A methionine on the target's N-terminal helix stands out at this site, a flexible, greasy side chain on a stretch otherwise rich in glutamate. The target is a putative bacteriocin transport accessory protein from Eremococcus coleocola, possibly just one domain of it, and the binder is an antibody Fv. All the structures and binding outcomes here come from computation, and none has been measured.

Target sequence: MSINEVEFMEIINKSFETVTANQAGEYLAADKEKPVFVGRPTCPYCRKFILKLKEIIDESNQEILFVNSENKADQGLAEFRDKYNIKTVPGFLVAKQGEVKVKCDSSMPIEEIKEFIG

Starting Fv: VH: QVQLVQSGGEVKKPGASVKVSCKASGYTLTDSVISWVRQAPGQGLEWMGWILPFNGYTKYAQKVQGRVSMTIDTHTSTANMELRSLRSDDTAVYYCAKTPLPGADVSEEERREVWGQGTTVTVSS VL: DVVMTQSPLSLPVTLGQPASISCRSSQSVQYSEDSIYLSWFQQRPGQSPRRLIYKNSNRESGVPDRFSGSGSGTDFTLKISRVEAEDVGVYYCMQSLDSPYTFGGGTKVEIK

A model of the two together, with the target as the first chain:
């Protein structure tokens, strides 16, 4: 199951909170337990992965931040990805108890994503 | 009745810029995609890009990347397309089109894609 | 880029007879039976294009039921069951799965 770029951006607009990389870094450094989804509408794996996240959001009102990996105006993006070792998208990050956990695996089942969030 | 009314035709010299406007009559643009399509004389349709009014996100065809800017003025319900560094092969009729988003909360009649009347841009020395 | 190839380029038809226009994409333009990113457009002489069909088989509001779309994967067909004089014009298919969105080259329908 997948979607196109326009459908991806519509889901982001309605169900996610879009932030810059620097803003996401501030949330993670402050140990705020909002997950961060790093991705782009042009990535087919991101377009599949977002549907799993949307199901989680719809089911539990989970708040998830979105960082657009193709936003050329987001000047902190490269440094953010280097800091958290985000080599591929989709990237999924959670801060807990002073530690940031990172997973770059679009094939995660919904239940594994829920466990990763905690 | 939803209508898209475009600005008037223009004659330009190579190297100039043109700005084509597309105003939605009686409606906002927020729950739609605005696409720009052009048609050179005697030729088929060529997609130039789209813009999402709700966040200003754009996607441009590679052929015009770097020379085109698409913007939305939500206050006036107007989409704008600017094409810079004009060349003779930019001579075309330029259309805007409004397509409701899949998740838009609109009536079935409002789900219809709407096209502007077209704006002829002629680039000649 | 996804290349959309239409045939025929020119289609002379007799009033009241069926017409069929083919569109082939260089790669699949669907994810599932319900996710087909293929549209058909009509451009009458001197007019703006209008969308006839979206998602392969859904008629736009106000489009007569003599127009139908069918096909899957990479092969698609627009059919006009009984051609009327107002159907003269150029017809285009378009894919909207991947940017850049791409049109077929067009099929000119004429009454002979």
């Amino acid at each position: 199951m997948s979607i196109n770029e326009v459908e991806f951006m519509e889901i982001i607009n309605k169900s996610f909170e879009t932030v810059t990389a620097n803003q996401a870094g501030e949330y993670l450094a402050a140990d705020k337990e909002k997950p961060v989804f790093v991705g782009r509408p042009t990535c087919p794996y991101c377009r599949k992965f977002i549907l799993k996240l949307k199901e989680i959001i719809d089911e539990s009102n989970q708040e998830i931040l979105f960082v657009n990996s193709e936003n050329k105006a987001d000047q902190g993006l490269a440094e953010f990805r280097d800091k958290y070792n985000i080599k591929t998208v989709p990237g999924f990050l959670v801060a807990k108890q002073g530690e940031v956990k990172v997973k770059c695996d679009s094939s995660m089942p919904i239940e594994e994503i829920k466990e990763f969030i905690g | 009745q939803v209508q898209l009314v475009q600005s008037g035709g223009e004659v330009k010299k190579p190297g100039a810029s043109v700005k084509v406007s597309c105003k939605a009559s009686g409606y906002t643009l927020t729950d739609s995609v605005i696409s720009w399509v052009r048609q050179a004389p005697g030729q088929g349709l060529e997609w130039m890009g789209w813009i999402l009014p709700f966040n200003g996100y754009t996607k441009y065809a590679q052929k015009v990347q770097g020379r085109v800017s698409m913007t939305i003025d939500t206050h006036t319900s107007t989409a704008n397309m600017e094409l810079r560094s004009l060349r003779s092969d930019d001579t075309a009729v330029y259309y805007c089109a409004k397509t409701p988003l899949p998740g838009a909360d609109v009536s079935e009649e409002e789900r219809r894609e709407v096209w502007g009347q077209g704006t002829t841009v002629t680039v000649s020395s | 880029d996804v290349v959309m190839t239409q045939s025929p380029l020119s289609l002379p038809v007799t009033l009241g007879q069926p017409a069929s226009i083919s569109c082939r994409s260089s790669q699949s333009v669907q994810y599932s039976e319900d996710s087909i990113y293929l549209s058909w457009f009509q451009q009458r002489p001197g007019q703006s294009p209008r969308r006839l069909i979206y998602k392969n088989s859904n008629r736009e509001s106000g489009v007569p039921d003599r127009f139908s779309g069918s096909g899957s994967g990479t092969d698609f067909t627009l059919k006009i069951s009984r051609v009327e004089a107002e159907d003269v014009g150029v017809y285009y298919c378009m894919q909207s799965l991947d940017s850049p969105y791409t049109f077929g080259g067009g099929t000119k329908v004429e009454i002979k």

HC and LC mark the antibody's heavy and light chains, each numbered sequentially rather than by an antibody scheme. Residues without a chain label belong to the target.

The methionine is M9, and in the starting model HC L52, HC F54 and HC Y57 of CDR-H2 gather around it. One helical turn earlier, V6 meets HC V33, HC W50 and HC L52. CDR-H3 lies against E10 and K14, while the light chain covers the N-terminal residues and reaches R47. Each design is compared with the template, meaning the best design so far, which at first is the starting Fv.

## Design 1: HC F54→Y

HC F54→Y is expected to reduce affinity sharply. In the template, this CDR-H2 phenylalanine packs against M9 and N13 on the helix. Tyrosine keeps the ring and adds only a hydroxyl, yet the variant cannot be placed on the target with confidence. The hydroxyl may lack room or a hydrogen-bonding partner, though without a reliable complex that is conjecture. HC F54 stays.

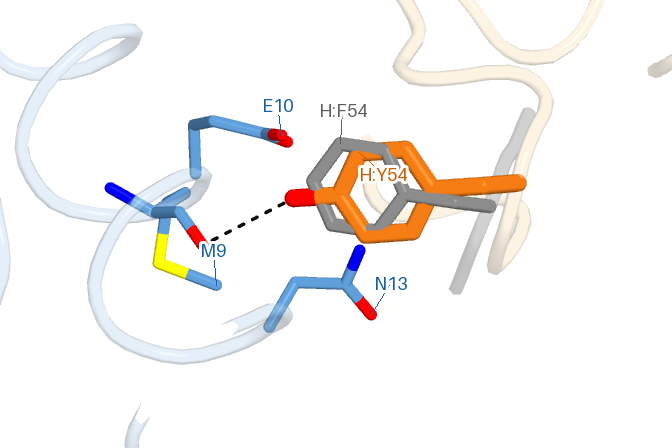
HC F54→Y beside target M9, E10 and N13, with the old side chain in gray, the new one in orange and target residues in blue. Here and below, any dashes link polar atoms that lie close in one sampled model; the text counts only contacts that most of the models share.

## Design 2: HC G103→S

With HC G103→S, predicted affinity is essentially unchanged. The glycine, in CDR-H3, hydrogen-bonds to E10 and K14 through its backbone. Serine keeps the backbone bond to E10, and its hydroxyl now engages E10 and K14. The position evidently accepts a side chain, but these polar contacts may do little more than replace bonds to water. The template keeps its glycine.

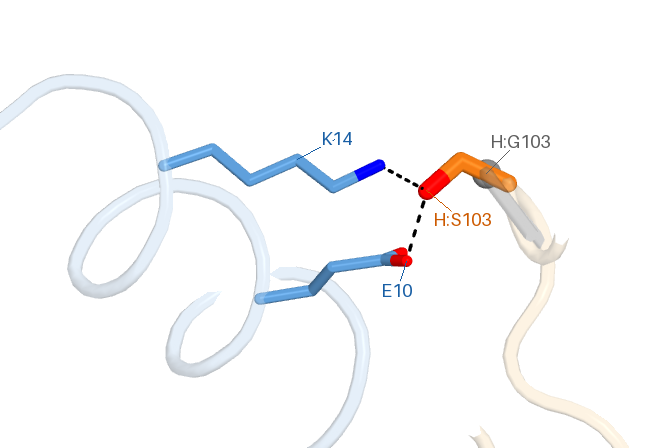
HC G103→S with target E10 and K14.

## Design 3: LC D98→T

LC D98→T underperforms badly in silico. The aspartate in CDR-L3 forms a salt bridge with R47, tying the antibody to a helix other than the N-terminal one. Threonine is neutral and makes no persistent contact with the target, and the Fv adopts a different pose. That suggests the charge pair helps set the orientation of the whole antibody. The mutation is dropped.

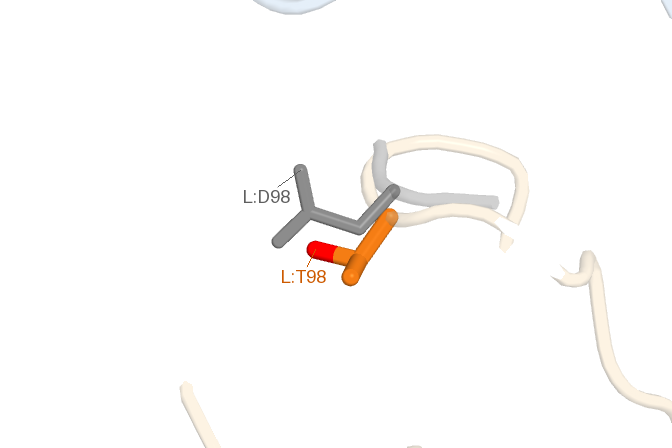
LC D98→T, with the old binder laid onto the new pose and no target residue near enough to be drawn.

## Design 4: LC Y37→V

LC Y37→V is computed to be strongly unfavorable. This CDR-L1 tyrosine packs against N4 and E7, where the N-terminal loop enters the helix, and hydrogen-bonds to both E7 and the backbone of N4. The valine variant yields no trustworthy complex. A short, branched side chain has neither the ring's reach nor its hydroxyl, so it probably gives up packing and polar anchoring together. The tyrosine is retained.

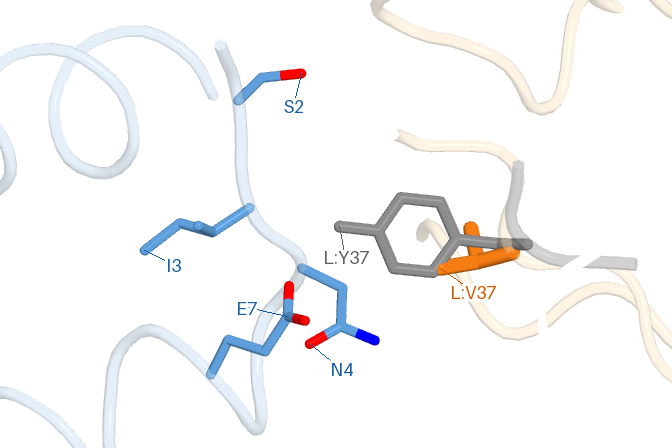
LC Y37→V near target S2, I3, N4 and E7.

## Design 5: HC G103→D

HC G103→D is expected to reduce affinity. The backbone hydrogen bonds that glycine makes to E10 and K14 survive, and the aspartate packs against E10, but this brings like charges close together. Since neutral serine is tolerated here, repulsion is a likelier explanation than the mere presence of a side chain. A salt bridge appears elsewhere, between LC K55 and E7, without rescuing the design. The template is unchanged.

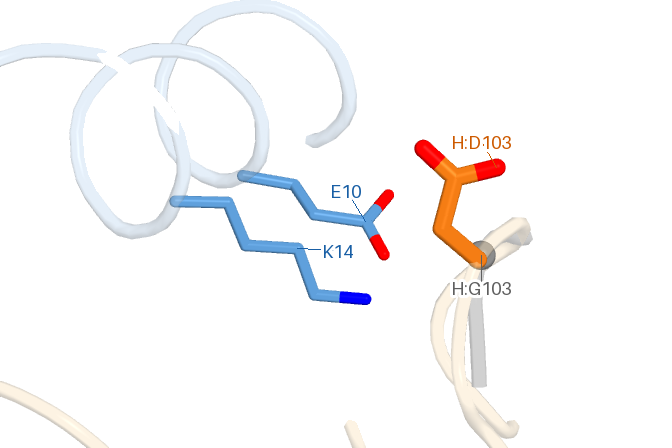
HC G103→D alongside target E10 and K14.

## Design 6: LC Y31→E

The design carrying LC Y31→E underperforms the template in silico. The CDR-L1 tyrosine lies against S2 and I3 and hydrogen-bonds to R47. Glutamate might seem a natural partner for that arginine, but no salt bridge forms between them, and only the packing on S2 remains. Losing the ring's contact with I3 and the bond to R47 plausibly accounts for the result, even though LC K55 again pairs with E7. LC Y31 is kept.

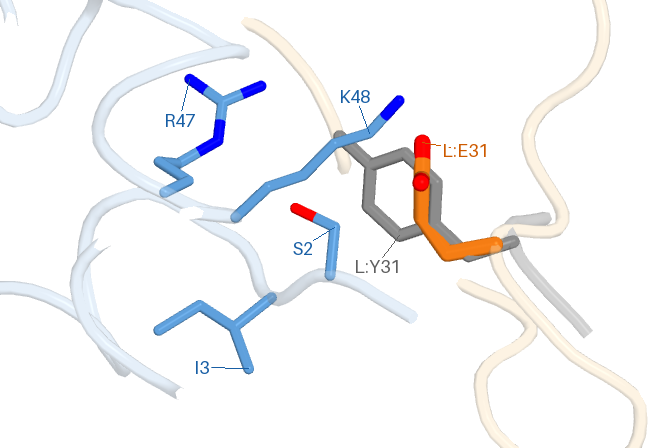
LC Y31→E with target S2, I3, R47 and K48.

## Design 7: HC L101→F

HC L101→F is computed to be unfavorable. Leucine at this CDR-H3 position packs against E10. Phenylalanine keeps that contact and extends to V6, and the salt bridge from LC K55 to E7 turns up once more. The contacts alone therefore do not explain the decline. Perhaps the rigid ring fits less comfortably between loop and helix. The leucine stays.

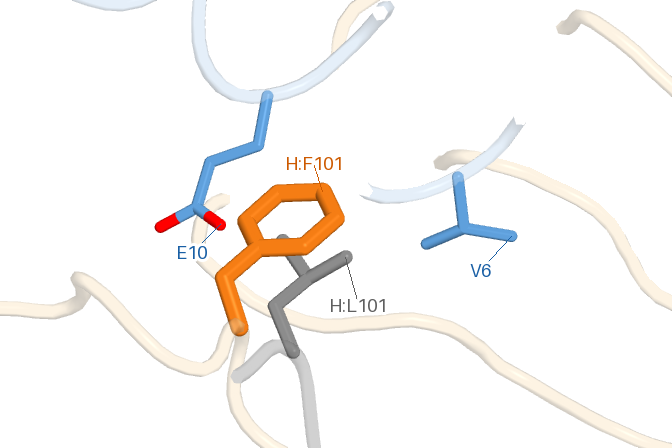
HC L101→F beside target V6 and E10.

## Design 8: HC L101→I

For HC L101→I, the model predicts a large loss of affinity. The leucine's packing on E10 gives way to a complex too uncertain to interpret. Isoleucine has the same size and hydrophobicity, but it branches next to the backbone, which can restrict the conformation of a loop. Taken with the phenylalanine result, this suggests that the position depends on leucine's particular shape. The mutation is not carried forward.

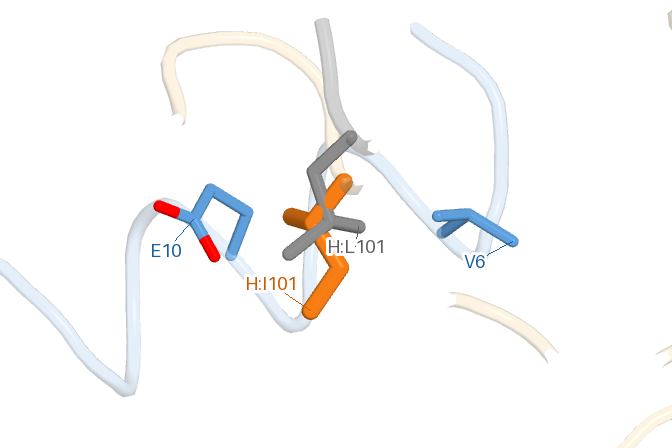
HC L101→I shown with target V6 and E10.

## Design 9: LC S99→N

LC S99→N falls far below the template in silico. The serine in CDR-L3 hydrogen-bonds to E5, at the start of the helix, whereas the asparagine variant has no dependable binding mode. Asparagine can donate a hydrogen bond too, but its amide is bulkier and sits farther from the backbone. The spacing to E5 may suit only something as compact as the serine, which remains in place.

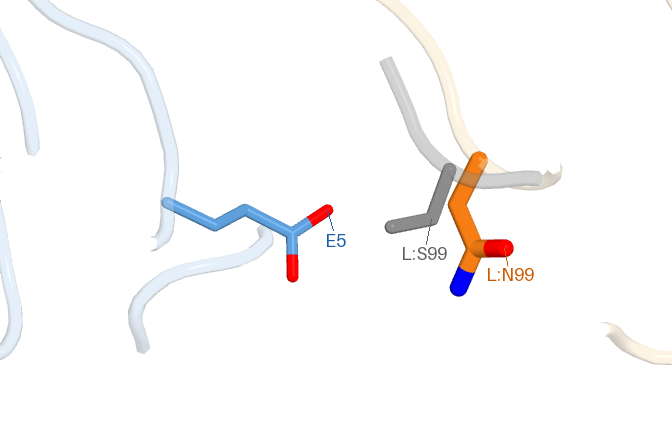
LC S99→N near target E5, with the variant laid onto the earlier design's pose.

## Design 10: HC L52→I

A steep drop in affinity is expected from HC L52→I. This CDR-H2 leucine spans V6 and M9, hydrophobic neighbors on one face of the helix. With isoleucine, the model no longer settles on a convincing pose. Moving the branch toward the backbone may spoil the fit across these residues or disturb the loop itself, although neither can be confirmed. The template keeps HC L52.

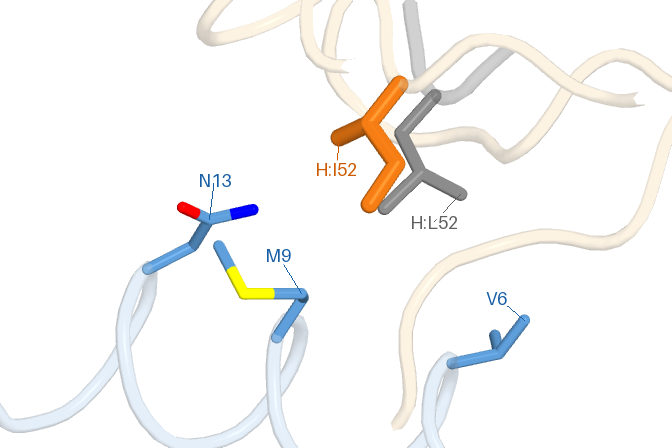
HC L52→I with target V6, M9 and N13.

## Design 11: HC N55→F

HC N55→F is expected to enhance affinity. The asparagine in CDR-H2 only grazes M9. Phenylalanine packs against M9, I12 and N13 on the helix and reaches T18 in the loop beyond. Some packing is lost elsewhere, that of HC V33 on V6 and of HC L101 on E10. The likely gain comes from covering a partly hydrophobic patch that the small amide leaves open, apparently enough to outweigh those losses. This design becomes the template.

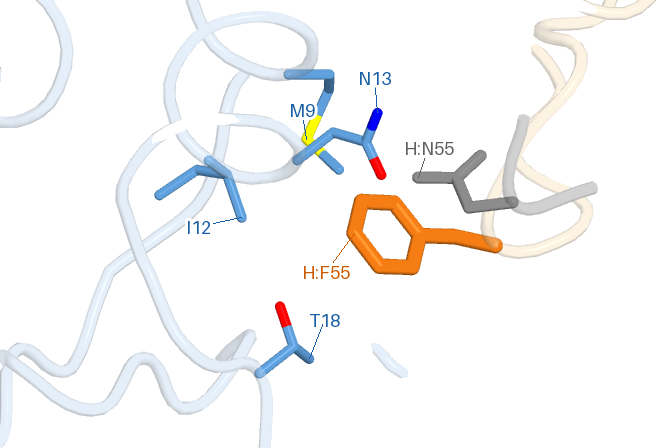
HC N55→F beside target M9, I12, N13 and T18.

## Design 12: LC D98→Y

Added to the new template, LC D98→Y is computed to be highly unfavorable. The salt bridge to R47 disappears, the tyrosine merely brushes N4 and V6, and the antibody takes up another pose. A small neutral residue and a large aromatic one have now had much the same effect here, which points to the missing negative charge as the common cause. LC D98 is retained.

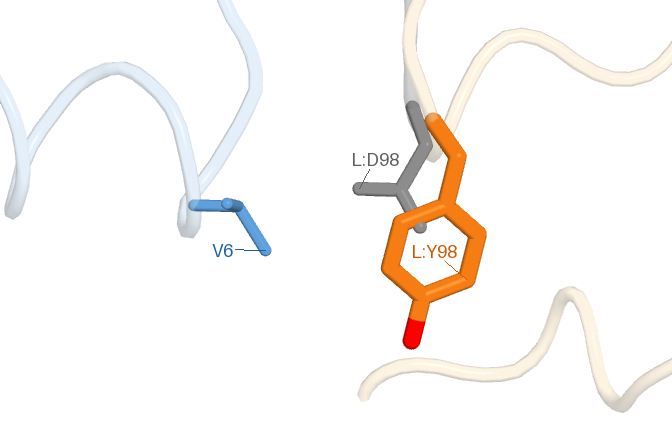
LC D98→Y near target V6, with the old binder laid onto the new pose.

## Design 13: HC K59→G

HC K59→G underperforms by a wide margin in silico. The CDR-H2 lysine forms a salt bridge with E5, the same glutamate that LC S99 holds. Glycine has no lasting contact with the target, and the pose shifts. Loss of the charge pair is the simplest reading, though glycine also removes a long aliphatic chain and may loosen the backbone. The lysine stays.

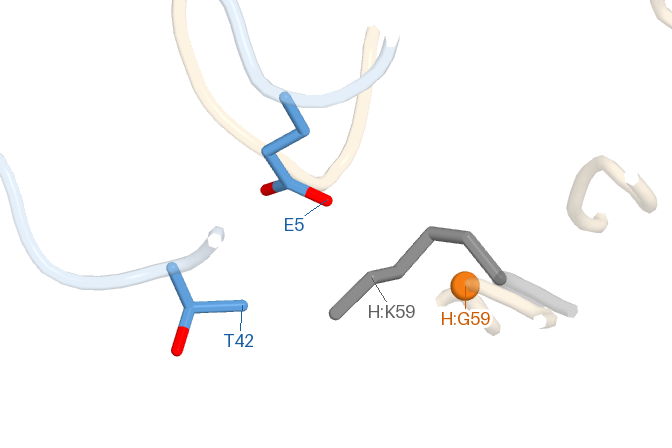
HC K59→G with target E5 and T42.

## Design 14: HC G103→F

HC G103→F outperforms the template in silico. The glycine's backbone hydrogen bonds to E10 and K14 are preserved, and the ring now packs against E7, E10 and I11. Nearby, HC L101 regains its contact with E10, and the backbone of HC A104 hydrogen-bonds to that residue.

Serine, tried on the earlier template, brings no net change here, and aspartate is unfavorable. The position therefore seems to reward a broad, uncharged surface that can cover I11 and the methylene groups of the glutamates. The mutation is kept.

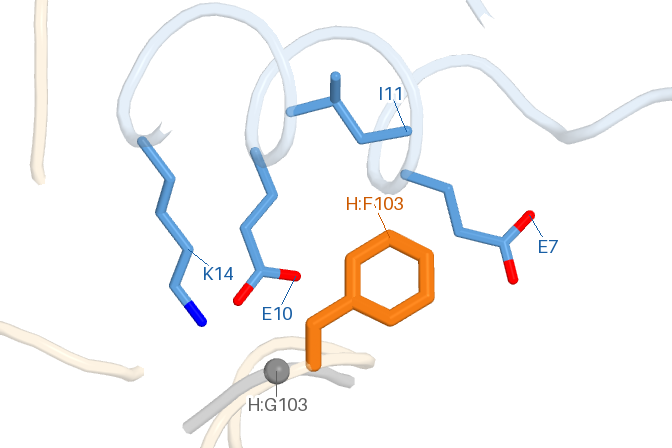
HC G103→F beside target E7, E10, I11 and K14.

## What the target asks of a binder

The best design overall is HC N55→F + HC G103→F. It outperforms the starting Fv in silico, and its interface is predicted with confidence.

Final Fv: VH: QVQLVQSGGEVKKPGASVKVSCKASGYTLTDSVISWVRQAPGQGLEWMGWILPFFGYTKYAQKVQGRVSMTIDTHTSTANMELRSLRSDDTAVYYCAKTPLPFADVSEEERREVWGQGTTVTVSS VL: DVVMTQSPLSLPVTLGQPASISCRSSQSVQYSEDSIYLSWFQQRPGQSPRRLIYKNSNRESGVPDRFSGSGSGTDFTLKISRVEAEDVGVYYCMQSLDSPYTFGGGTKVEIK

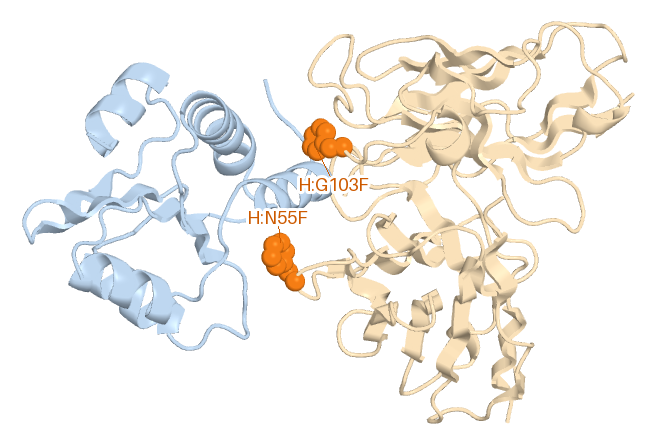
The whole final complex, with the target in pale blue, the binder in pale orange and the side chains that differ from the start as orange spheres.

The predictions favor hydrophobic cover along the N-terminal helix. Around V6 and M9, this comes from HC W50, HC L52, HC F54 and HC Y57, which also hydrogen-bonds to E70, though HC W50 and HC Y57 were never varied. Phenylalanine at HC 55 extends the cover to I12 and T18, and phenylalanine at HC 103 extends it to I11 while keeping the backbone bonds to E10 and K14. Both replace residues whose side chains offered the target little or nothing.

Around that core, the models favor specific polar partners. E5 is best served by lysine at HC 59 and serine at LC 99, and R47 by aspartate at LC 98. Tyrosines at LC 31 and LC 37 combine packing on the N-terminal residues with hydrogen bonds to R47 and E7, respectively.

The predictions argue against placing an acid beside E10, breaking the salt bridges to E5 or R47, or replacing those light-chain tyrosines with smaller residues. They also discourage seemingly mild changes at established contacts, such as isoleucine for leucine at HC 52 or HC 101, tyrosine at HC 54, or asparagine at LC 99. Aromatic bulk is favored where it covers open surface on the helix, but not as a substitute for HC L101 or LC D98.